Q: The target is an HTH arsR-type domain-containing protein from the TACK group: MIEQINQIIKSLRECDRKIISFIYANGGQVYEKDIRNQLDEPRTTVWRTIKRLEEKGIITVRKEGNQNVIVLIVNHND

The starting antibody Fv, numbered sequentially along each chain, is: VH: QVQLVQSGAEVKKPGASVKVSCRASGYTFPGISDSWVRQAPGQGLEWMGWIKLEDGSTDYSQKLQGRVTMTTDTSTNTVYMELRTLQSDDTAVYYCARGFQYEDGGYIVNQLGVWGQGTTVTVSS VL: DVVMTQSPLSLPVTLGQPASISCRSSQSLVRSNGNNYLNWFQQGPGQSPRRLIYKGSNRFSGVPDRFSGSGSGTDFTLKISRVEAEDVGVYYCMQSSQSRVTFGGGTKVEIK

A model of the two together, with the target as the first chain:
Amino acid sequence: MIEQINQIIKSLRECDRKIISFIYANGGQVYEKDIRNQLDEPRTTVWRTIKRLEEKGIITVRKEGNQNVIVLIVNHND
Amino acid sequence: QVQLVQSGAEVKKPGASVKVSCRASGYTFPGISDSWVRQAPGQGLEWMGWIKLEDGSTDYSQKLQGRVTMTTDTSTNTVYMELRTLQSDDTAVYYCARGFQYEDGGYIVNQLGVWGQGTTVTVSS
Amino acid sequence: DVVMTQSPLSLPVTLGQPASISCRSSQSLVRSNGNNYLNWFQQGPGQSPRRLIYKGSNRFSGVPDRFSGSGSGTDFTLKISRVEAEDVGVYYCMQSSQSRVTFGGGTKVEIK
């Protein structure tokens, strides 16, 4: 399990890994704006990363008012 | 869902050492550092140091330099803090806190996000 | 190491009224990128600390909007617009502008 997840993480782009690490360190959930503000990443880079991670099932996006909340999902085998 | 689980309470005599563990749920990500923070009874928070999980690099508070050692076991996603030559004023709750370190621009930024439940260490004769 | 000084040490407040906590650092917390590396934490009775504010003024996800941070450089303020019973606890500022992190001495918020 750890090895499978590490392989997925190693296959990601460096900016994707940075953003996942940031979400993880913040307890698994952040506002999208916090990614831009804390990591000084361009809006388009963050948006593309969120789409890639969502497509891979690593994160989900929840709307909270006018804010996007990025939630880290960990798929575990039972 | 991200949780840090620390080892149980310890009672030690002056002069002994204590080693507290902190294990994270899930997997290891690049850029993660863990800090240790202690809190004596009725007192504020005192930062002890950080360790970067990726390469084992550390920085310790000036007060504790020479008495504290932090190590990692990345295979189990666990960080250890050892404090040597214990005295009664080392009686405290010891917290691990997971932070994010970013290497860009030559600046180290340590944000303490997720905290463990704390480990009470009592030093008494 | 950077010295962080909080005031007041104790802050009794009436439910529903505002509270204001001051934090002062011995050095500027602004880095060359223009950011202020000042954080606020809350520790409820018998609980681990939890995060509230980063970079002086940004709330973490899940933090109620009655909490706000302001200030720059060496002088920072945490405000609670209307104190609720769950806001009881000790509040700490923390600088993260250097490798070695330091905390303020804490401000105990109590309901009077």
């Amino acid at each position: 399990m750890i090895e499978q997840i590490n392989q997925i993480i190693k296959s990601l782009r460096e900016c994707d890994r940075k953003i996942i690490s940031f979400i993880y360190a913040n307890g698994g959930q952040v506002y999208e704006k916090d990614i831009r503000n804390q990591l000084d990443e361009p809006r388009t880079t963050v948006w593309r990363t969120i789409k890639r991670l969502e497509e891979k099932g690593i994160i989900t996006v929840r709307k909270e008012g006018n804010q996007n909340v990025i939630v880290l999902i960990v798929n575990h085998n039972d | 869902q991200v949780q840090l689980v620390q080892s149980g309470a310890e009672v030690k005599k002056p002069g002994a050492s204590v080693k507290v563990s902190c294990r994270a749920s899930g997997y290891t990500f690049p850029g993660i550092s863990d800090s240790w923070v202690r809190q004596a009874p009725g007192q504020g928070l005192e930062w002890m140091g950080w360790i970067k999980l990726e390469d084992g690099s550390t920085d310790y508070s000036q007060k504790l330099q020479g008495r504290v050692t932090m190590t990692t076991d990345t295979s189990t996603n666990t960080v250890y803090m050892e404090l040597r030559t214990l005295q009664s004023d080392d009686t405290a709750v010891y917290y691990c806190a997971r932070g994010f370190q970013y290497e860009d621009g030559g600046y180290i930024v340590n944000q303490l996000g997720v905290w463990g439940q704390g480990t009470t260490v009592t030093v008494s004769s | 190491d950077v010295v962080m000084t909080q005031s007041p040490l104790s802050l009794p407040v009436t439910l529903g009224q505002p509270a204001s906590i001051s934090c002062r650092s011995s050095q500027s917390l602004v880095r060359s990128n223009g950011n202020n590396y000042l954080n606020w934490f809350q520790q409820g009775p018998g609980q681990s600390p939890r995060r509230l504010i980063y970079k002086g003024s940004n709330r973490f996800s899940g933090v109620p909007d009655r909490f706000s941070g302001s200030g720059s450089g060496t002088d920072f303020t945490l405000k609670i617009s209307r104190v609720e019973a769950e806001d009881v606890g000790v509040y700490y500022c923390m600088q993260s502008s250097q490798s070695r992190v330091t905390f303020g001495g804490g401000t105990k918020v109590e309901i009077k």

A: Every structure and binding outcome here is computed, not measured.

Q: The first round is heavy V114L + light Y54W. V114, in CDR-H3, grazes target A25, N26 and G27, while framework Y54 hydrogen-bonds to target D34 and rests against Q38. What happens?

A: Predicted affinity stays about level, so the starting design remains the current lead. L114 still only skims the surface. W54 gives up the D34 bond but hydrogen-bonds to Q38 and reaches target F22, while heavy S25 loses its backbone bond to target Y24. The gains and losses may cancel.

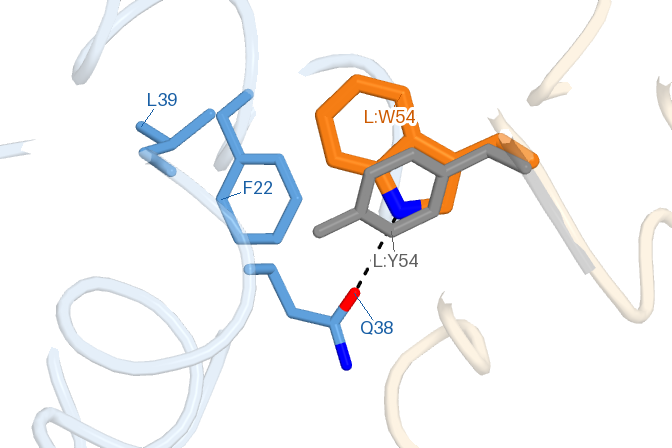
Light Y54W near target F22, Q38 and L39, with the old binder laid onto the new pose, the old side chain gray, the new one orange and target residues blue. Only one of the repeated predictions is pictured each time, with dashes for its possible hydrogen bonds; the text follows the consensus of the predictions, so the two can differ.

Q: Next is heavy Y102D + Q111L, both in CDR-H3. Y102 lies against target K18, and Q111 hydrogen-bonds to target Q38.

A: There is no clear predicted change, and neither is kept. D102 forms a salt bridge with K18, while L111, whose side chain cannot hydrogen-bond, loses steady contact. One polar interaction may simply replace another.

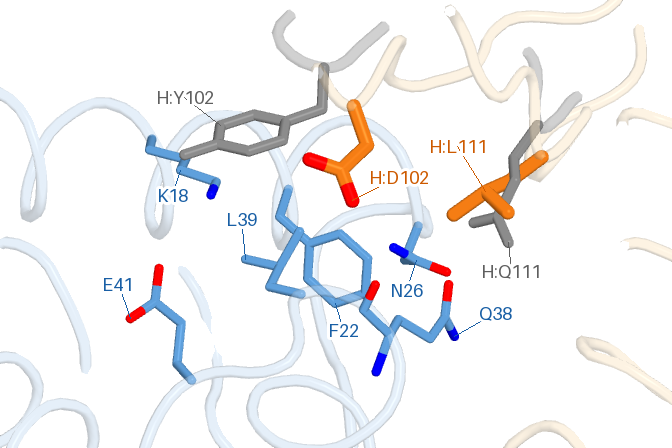
Heavy Y102D + Q111L, with target residues including K18 and Q38.

Q: What about heavy I32K + V114L? I32, in CDR-H1, sits against target S21, Y24 and A25, and V114 brushes A25, N26 and G27.

A: Predicted affinity decreases, and the complex is too uncertain to read contacts from. V114L was tolerated in the first pairing, so suspicion falls on lysine, which would bring a charge into a largely nonpolar patch.

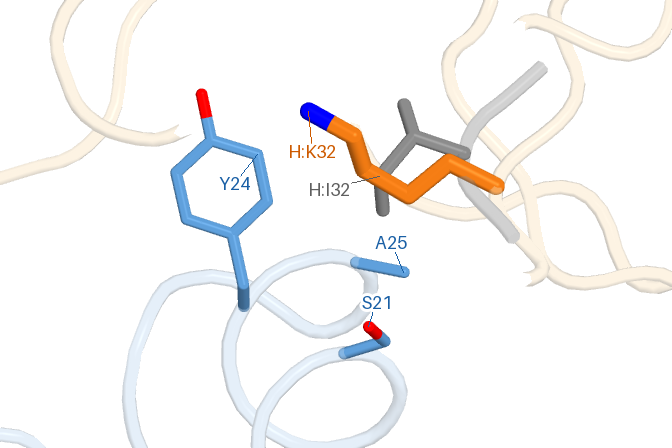
Heavy I32K beside target S21, Y24 and A25.

Q: And heavy I32W alone, at that same patch of S21, Y24 and A25?

A: This variant is predicted to bind more weakly, again without a reliable placement. Tryptophan is hydrophobic but far bulkier than isoleucine, which suggests that room against this target helix is limited.

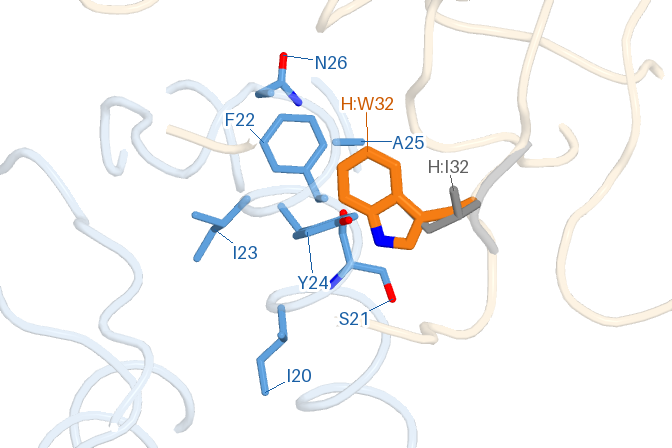
Heavy I32W laid onto the earlier design's pose, with target I20 through N26.

Q: Now heavy G113H + light Y54E. G113, in CDR-H3, just reaches target A25, and Y54 meets target D34 and Q38.

A: The result is a predicted loss, with no dependable binding geometry. Glutamate could be repelled by D34, and histidine might crowd the space that glycine leaves. Either or both could be responsible.

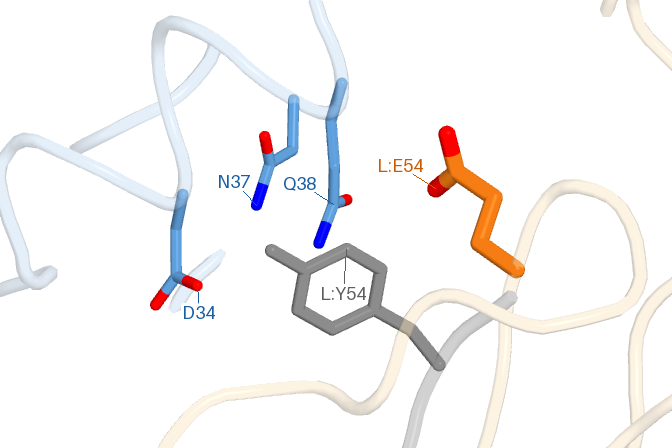
Light Y54E with target D34, N37 and Q38.

Q: How does heavy Y102P + light Y54W fare? The old tyrosines touch target K18 and the D34/Q38 pair, respectively.

A: Predicted affinity decreases, and the antibody's position becomes uncertain. Both W54 and an aspartate at 102 were tolerated in other pairings, so a plausible cause is proline restricting the CDR-H3 backbone, though it is not tested alone.

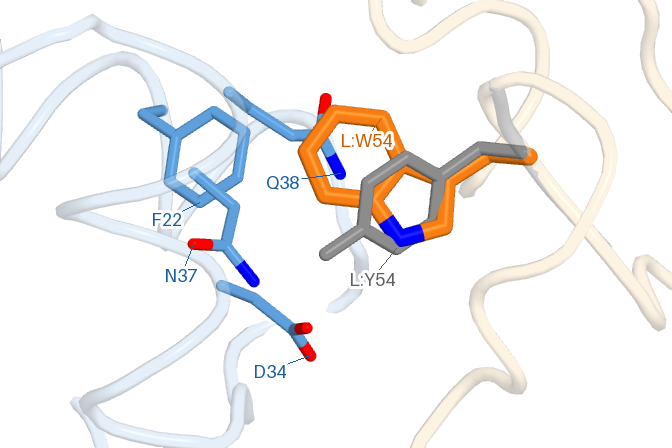
Light Y54W laid onto the earlier design's pose, with target F22, D34, N37 and Q38.

Q: Heavy G31Y changes a CDR-H1 glycine that has no lasting contact with the target. What follows?

A: Predicted affinity increases, and this becomes the current lead. Y31 hydrogen-bonds to target E14 and lies along K18 and S21, while heavy Y102 loses its K18 contact. Tyrosine seems suited to this helix face, since its ring can cover the nonpolar stem of lysine while its hydroxyl meets the acid.

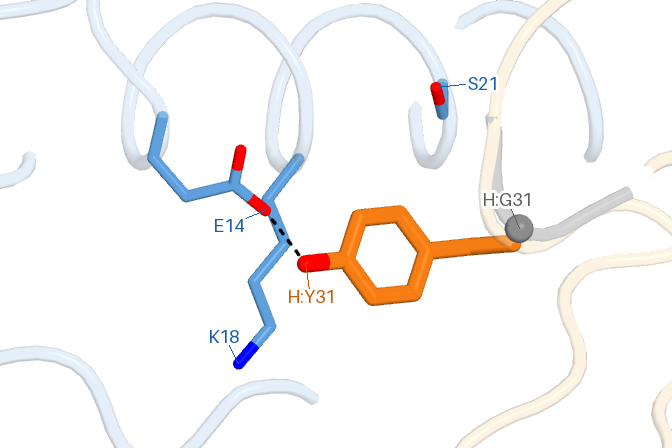
Heavy G31Y with target E14, K18 and S21.

Q: With Y31 in place, the next round is heavy F29I + R98G. F29, in CDR-H1, nestles among target I9, I20, S21 and Y24. R98, in CDR-H3, leans on and hydrogen-bonds to Y24.

A: The pair gives a predicted loss and is dropped. I29 no longer reaches I9, and G98 leaves Y24, only grazing A25. New contacts from heavy Q1 and Y27 apparently do not compensate. Losing arginine's hold on Y24 may matter, but the shorter side chain at 29 could also contribute.

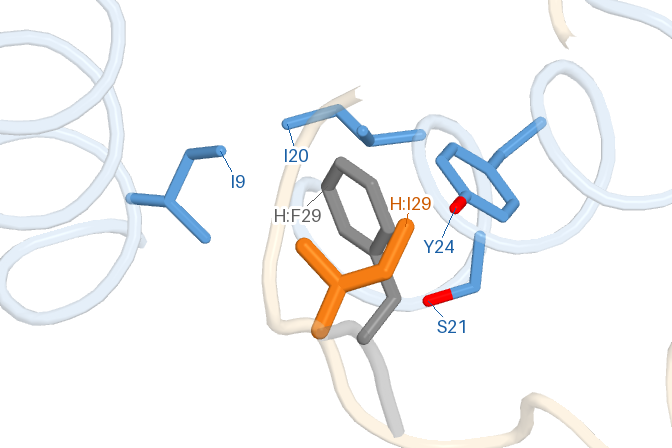
Heavy F29I with target I9, I20, S21 and Y24.

Q: Then comes heavy P30E + Q111D. P30, in CDR-H1, touches target R17 and makes a backbone hydrogen bond to S21, while Q111 bonds to target Q38.

A: This design is predicted to bind more tightly, and both substitutions join the current lead. E30 forms a salt bridge with R17 and keeps the S21 bond, and D111 still bonds to Q38. Light R59 also gains a backbone bond to target K33. The new charge pair is an appealing explanation, although this round cannot divide the credit.

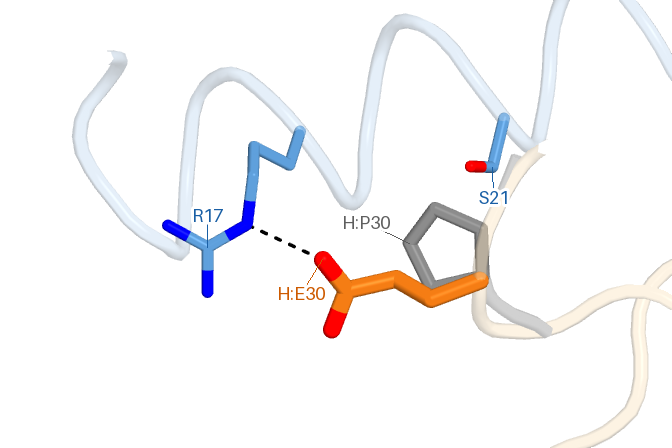
Heavy P30E with target R17 and S21.

Q: What does light Y54Q do? In the current lead, Y54 hydrogen-bonds to target D34 and covers D34, N37 and Q38.

A: It brings a predicted loss. Q54 touches and bonds to Q38 only. Heavy D111 also loses its bond to Q38, and light K55 its bond to the N37 backbone. Since tryptophan was tolerated earlier without the D34 bond, the missing broad ring may be much of the problem.

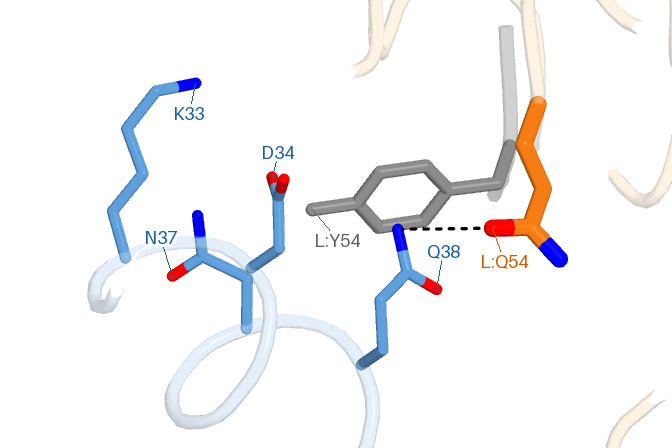
Light Y54Q with target K33, D34, N37 and Q38.

Q: Consider heavy F29Y + I32V. F29 now touches target I9, and I32 still meets S21, Y24 and A25.

A: Predicted affinity is essentially unchanged, so the current lead stands. Y29 has no steady contact and V32 keeps only Y24, but heavy T28 settles against S21 and Y24. The loop seems to compensate, and a smaller nonpolar residue at 32 looks easier to accommodate than lysine or tryptophan.

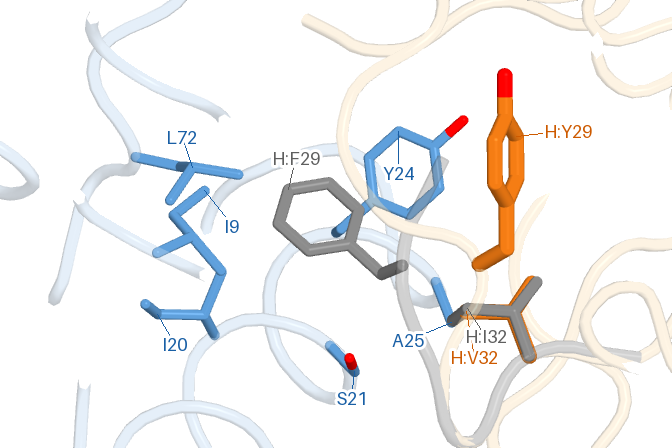
Heavy F29Y + I32V, with target residues including I9, S21, Y24 and A25.

Q: Heavy E30D shortens the acid that pairs with target R17 and whose backbone bonds to S21. What is the effect?

A: Predicted affinity decreases, so E30 stays. D30 retains both interactions, and heavy Y27 even adds contact with target N6, so the contacts do not explain the loss. Glutamate's extra reach may allow a more relaxed salt bridge.

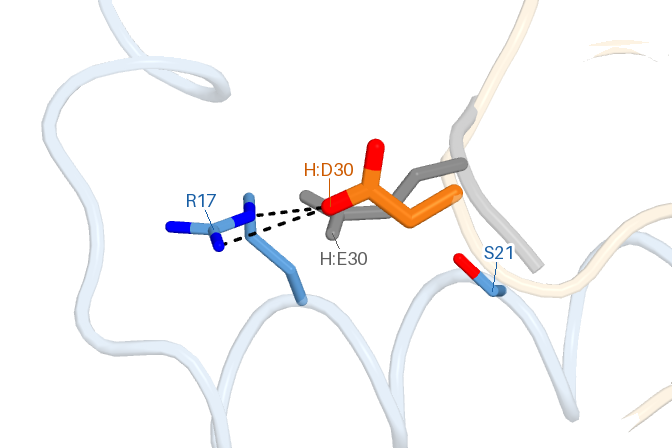
Heavy E30D with target R17 and S21.

Q: Next is heavy G26Y + T28I, in CDR-H1. G26 has only glancing contact with target I2 and N77, and T28 with N6.

A: There is a predicted gain, and the pair is carried into the current lead. Y26 fits against target I2, Y24, L72 and V74, with a backbone bond to Y24, while I28 meets I9, S21 and Y24. Heavy Y27 trades its I5 and I9 contacts for a backbone bond to N6, and heavy S25 loses its bond to Y24. Together, the larger side chains probably bury more of this hydrophobic surface.

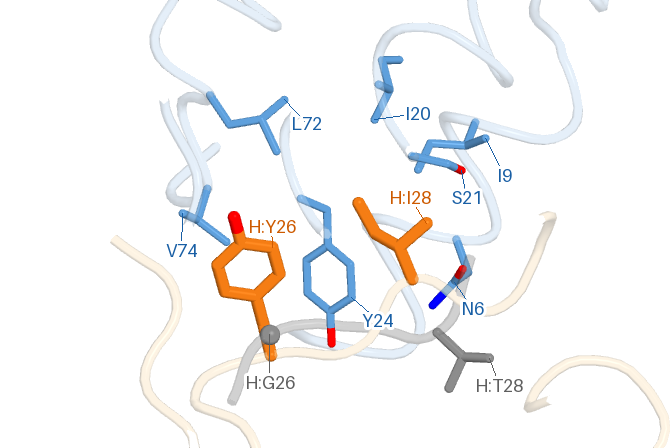
Heavy G26Y + T28I, with target residues including I9, S21, Y24, L72 and V74.

Q: How about heavy R98K + light F60D? R98 rests on and bonds to target Y24, and F60, in CDR-L2, lies against target N26 and D34.

A: The variant is predicted to bind more weakly and is set aside. K98 still touches Y24 but without the hydrogen bond, and D60 only skims N26 and Y31. Heavy Y26 and D111 lose their bonds too. Lysine may not replace arginine's flat, hydrogen-bonding tip, and an acid near D34 may be unwelcome, but the effects are not separated.

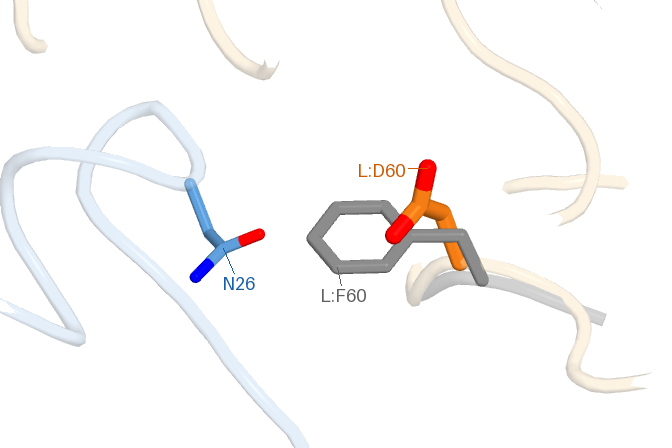
Light F60D near target N26, with the old binder laid onto the new pose.

Q: Heavy Y26F + light Y54F removes a hydroxyl from each tyrosine. Y26 contacts target I2, Y24, L72 and V74, while Y54 covers D34, N37 and Q38 and bonds to D34.

A: Predicted affinity decreases, and both tyrosines stay. F26 keeps much the same setting, exchanging I2 for I5. F54 loses the D34 bond and touches only Q38, and heavy D111 and V114 lose their bonds to Q38 and A25. The larger disturbance at 54 hints that a ring there also needs a hydrogen-bond donor, which tyrosine and tryptophan both have.

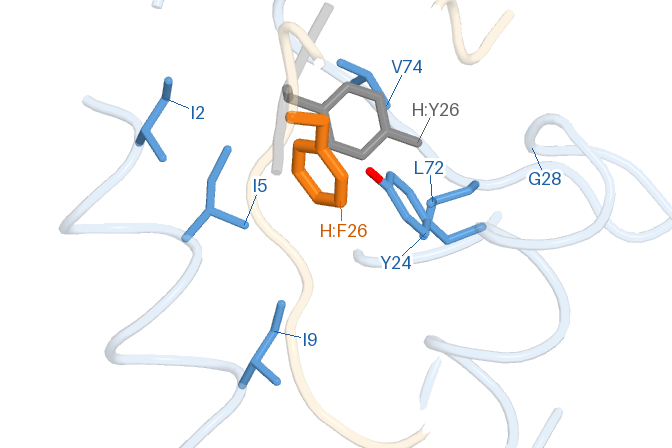
Heavy Y26F, with target residues including I2, I5, Y24, L72 and V74.

Q: And light K55T? K55, in CDR-L2, bonds to the backbone of target N37 and Q38, rests against Q38 and forms a salt bridge with D40.

A: That is a predicted loss, so K55 is retained. T55 makes no steady contact, and the heavy D111 and V114 bonds disappear again. Threonine presumably lacks both the length and the charge to reach the backbone carbonyls and D40.

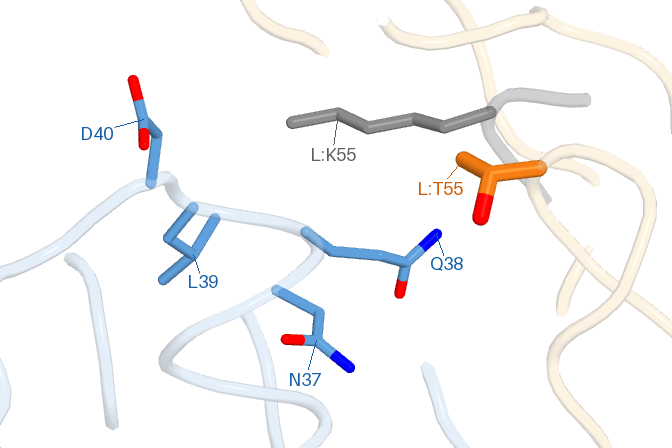
Light K55T with target N37, Q38, L39 and D40.

Q: Which design is best overall?

A: It carries heavy G26Y + T28I + P30E + G31Y + Q111D, with the light chain unchanged. It is predicted to bind far more tightly than the start, with a confidently modelled interface. Its sequence is: VH: QVQLVQSGAEVKKPGASVKVSCRASYYIFEYISDSWVRQAPGQGLEWMGWIKLEDGSTDYSQKLQGRVTMTTDTSTNTVYMELRTLQSDDTAVYYCARGFQYEDGGYIVNDLGVWGQGTTVTVSS VL: DVVMTQSPLSLPVTLGQPASISCRSSQSLVRSNGNNYLNWFQQGPGQSPRRLIYKGSNRFSGVPDRFSGSGSGTDFTLKISRVEAEDVGVYYCMQSSQSRVTFGGGTKVEIK

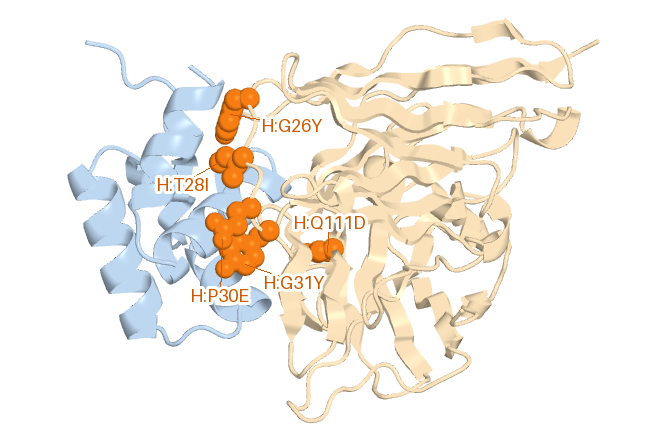
The whole final complex, with the target pale blue, the binder pale orange and side chains that differ from the start as orange spheres.

Q: What does this target want from a binder?

A: The predictions favor a CDR-H1 that covers the surface around target Y24. That means an aromatic at heavy 26 toward I2, L72 and V74, a nonpolar residue at 28 toward I9, and a modest aliphatic one at 32. On the neighbouring charged patch, they favor tyrosine at heavy 31 for E14 and K18, and glutamate over aspartate at 30 for R17. In CDR-H3, R98 holds Y24, F100 lies among K18, S21, F22 and L39, and D111 bonds to Q38.

On the light chain, they favor a hydrogen-bonding aromatic at 54 near target D34 and Q38, and a long, positive side chain at 55 for the nearby backbone and D40. Avoid great bulk or positive charge at heavy 32, and short or ringless replacements at light 55 and 54, respectively. Replacing heavy R98, putting proline at heavy 102 or histidine at 113, and placing acids near target D34 also look unfavorable, though that evidence comes only from paired substitutions.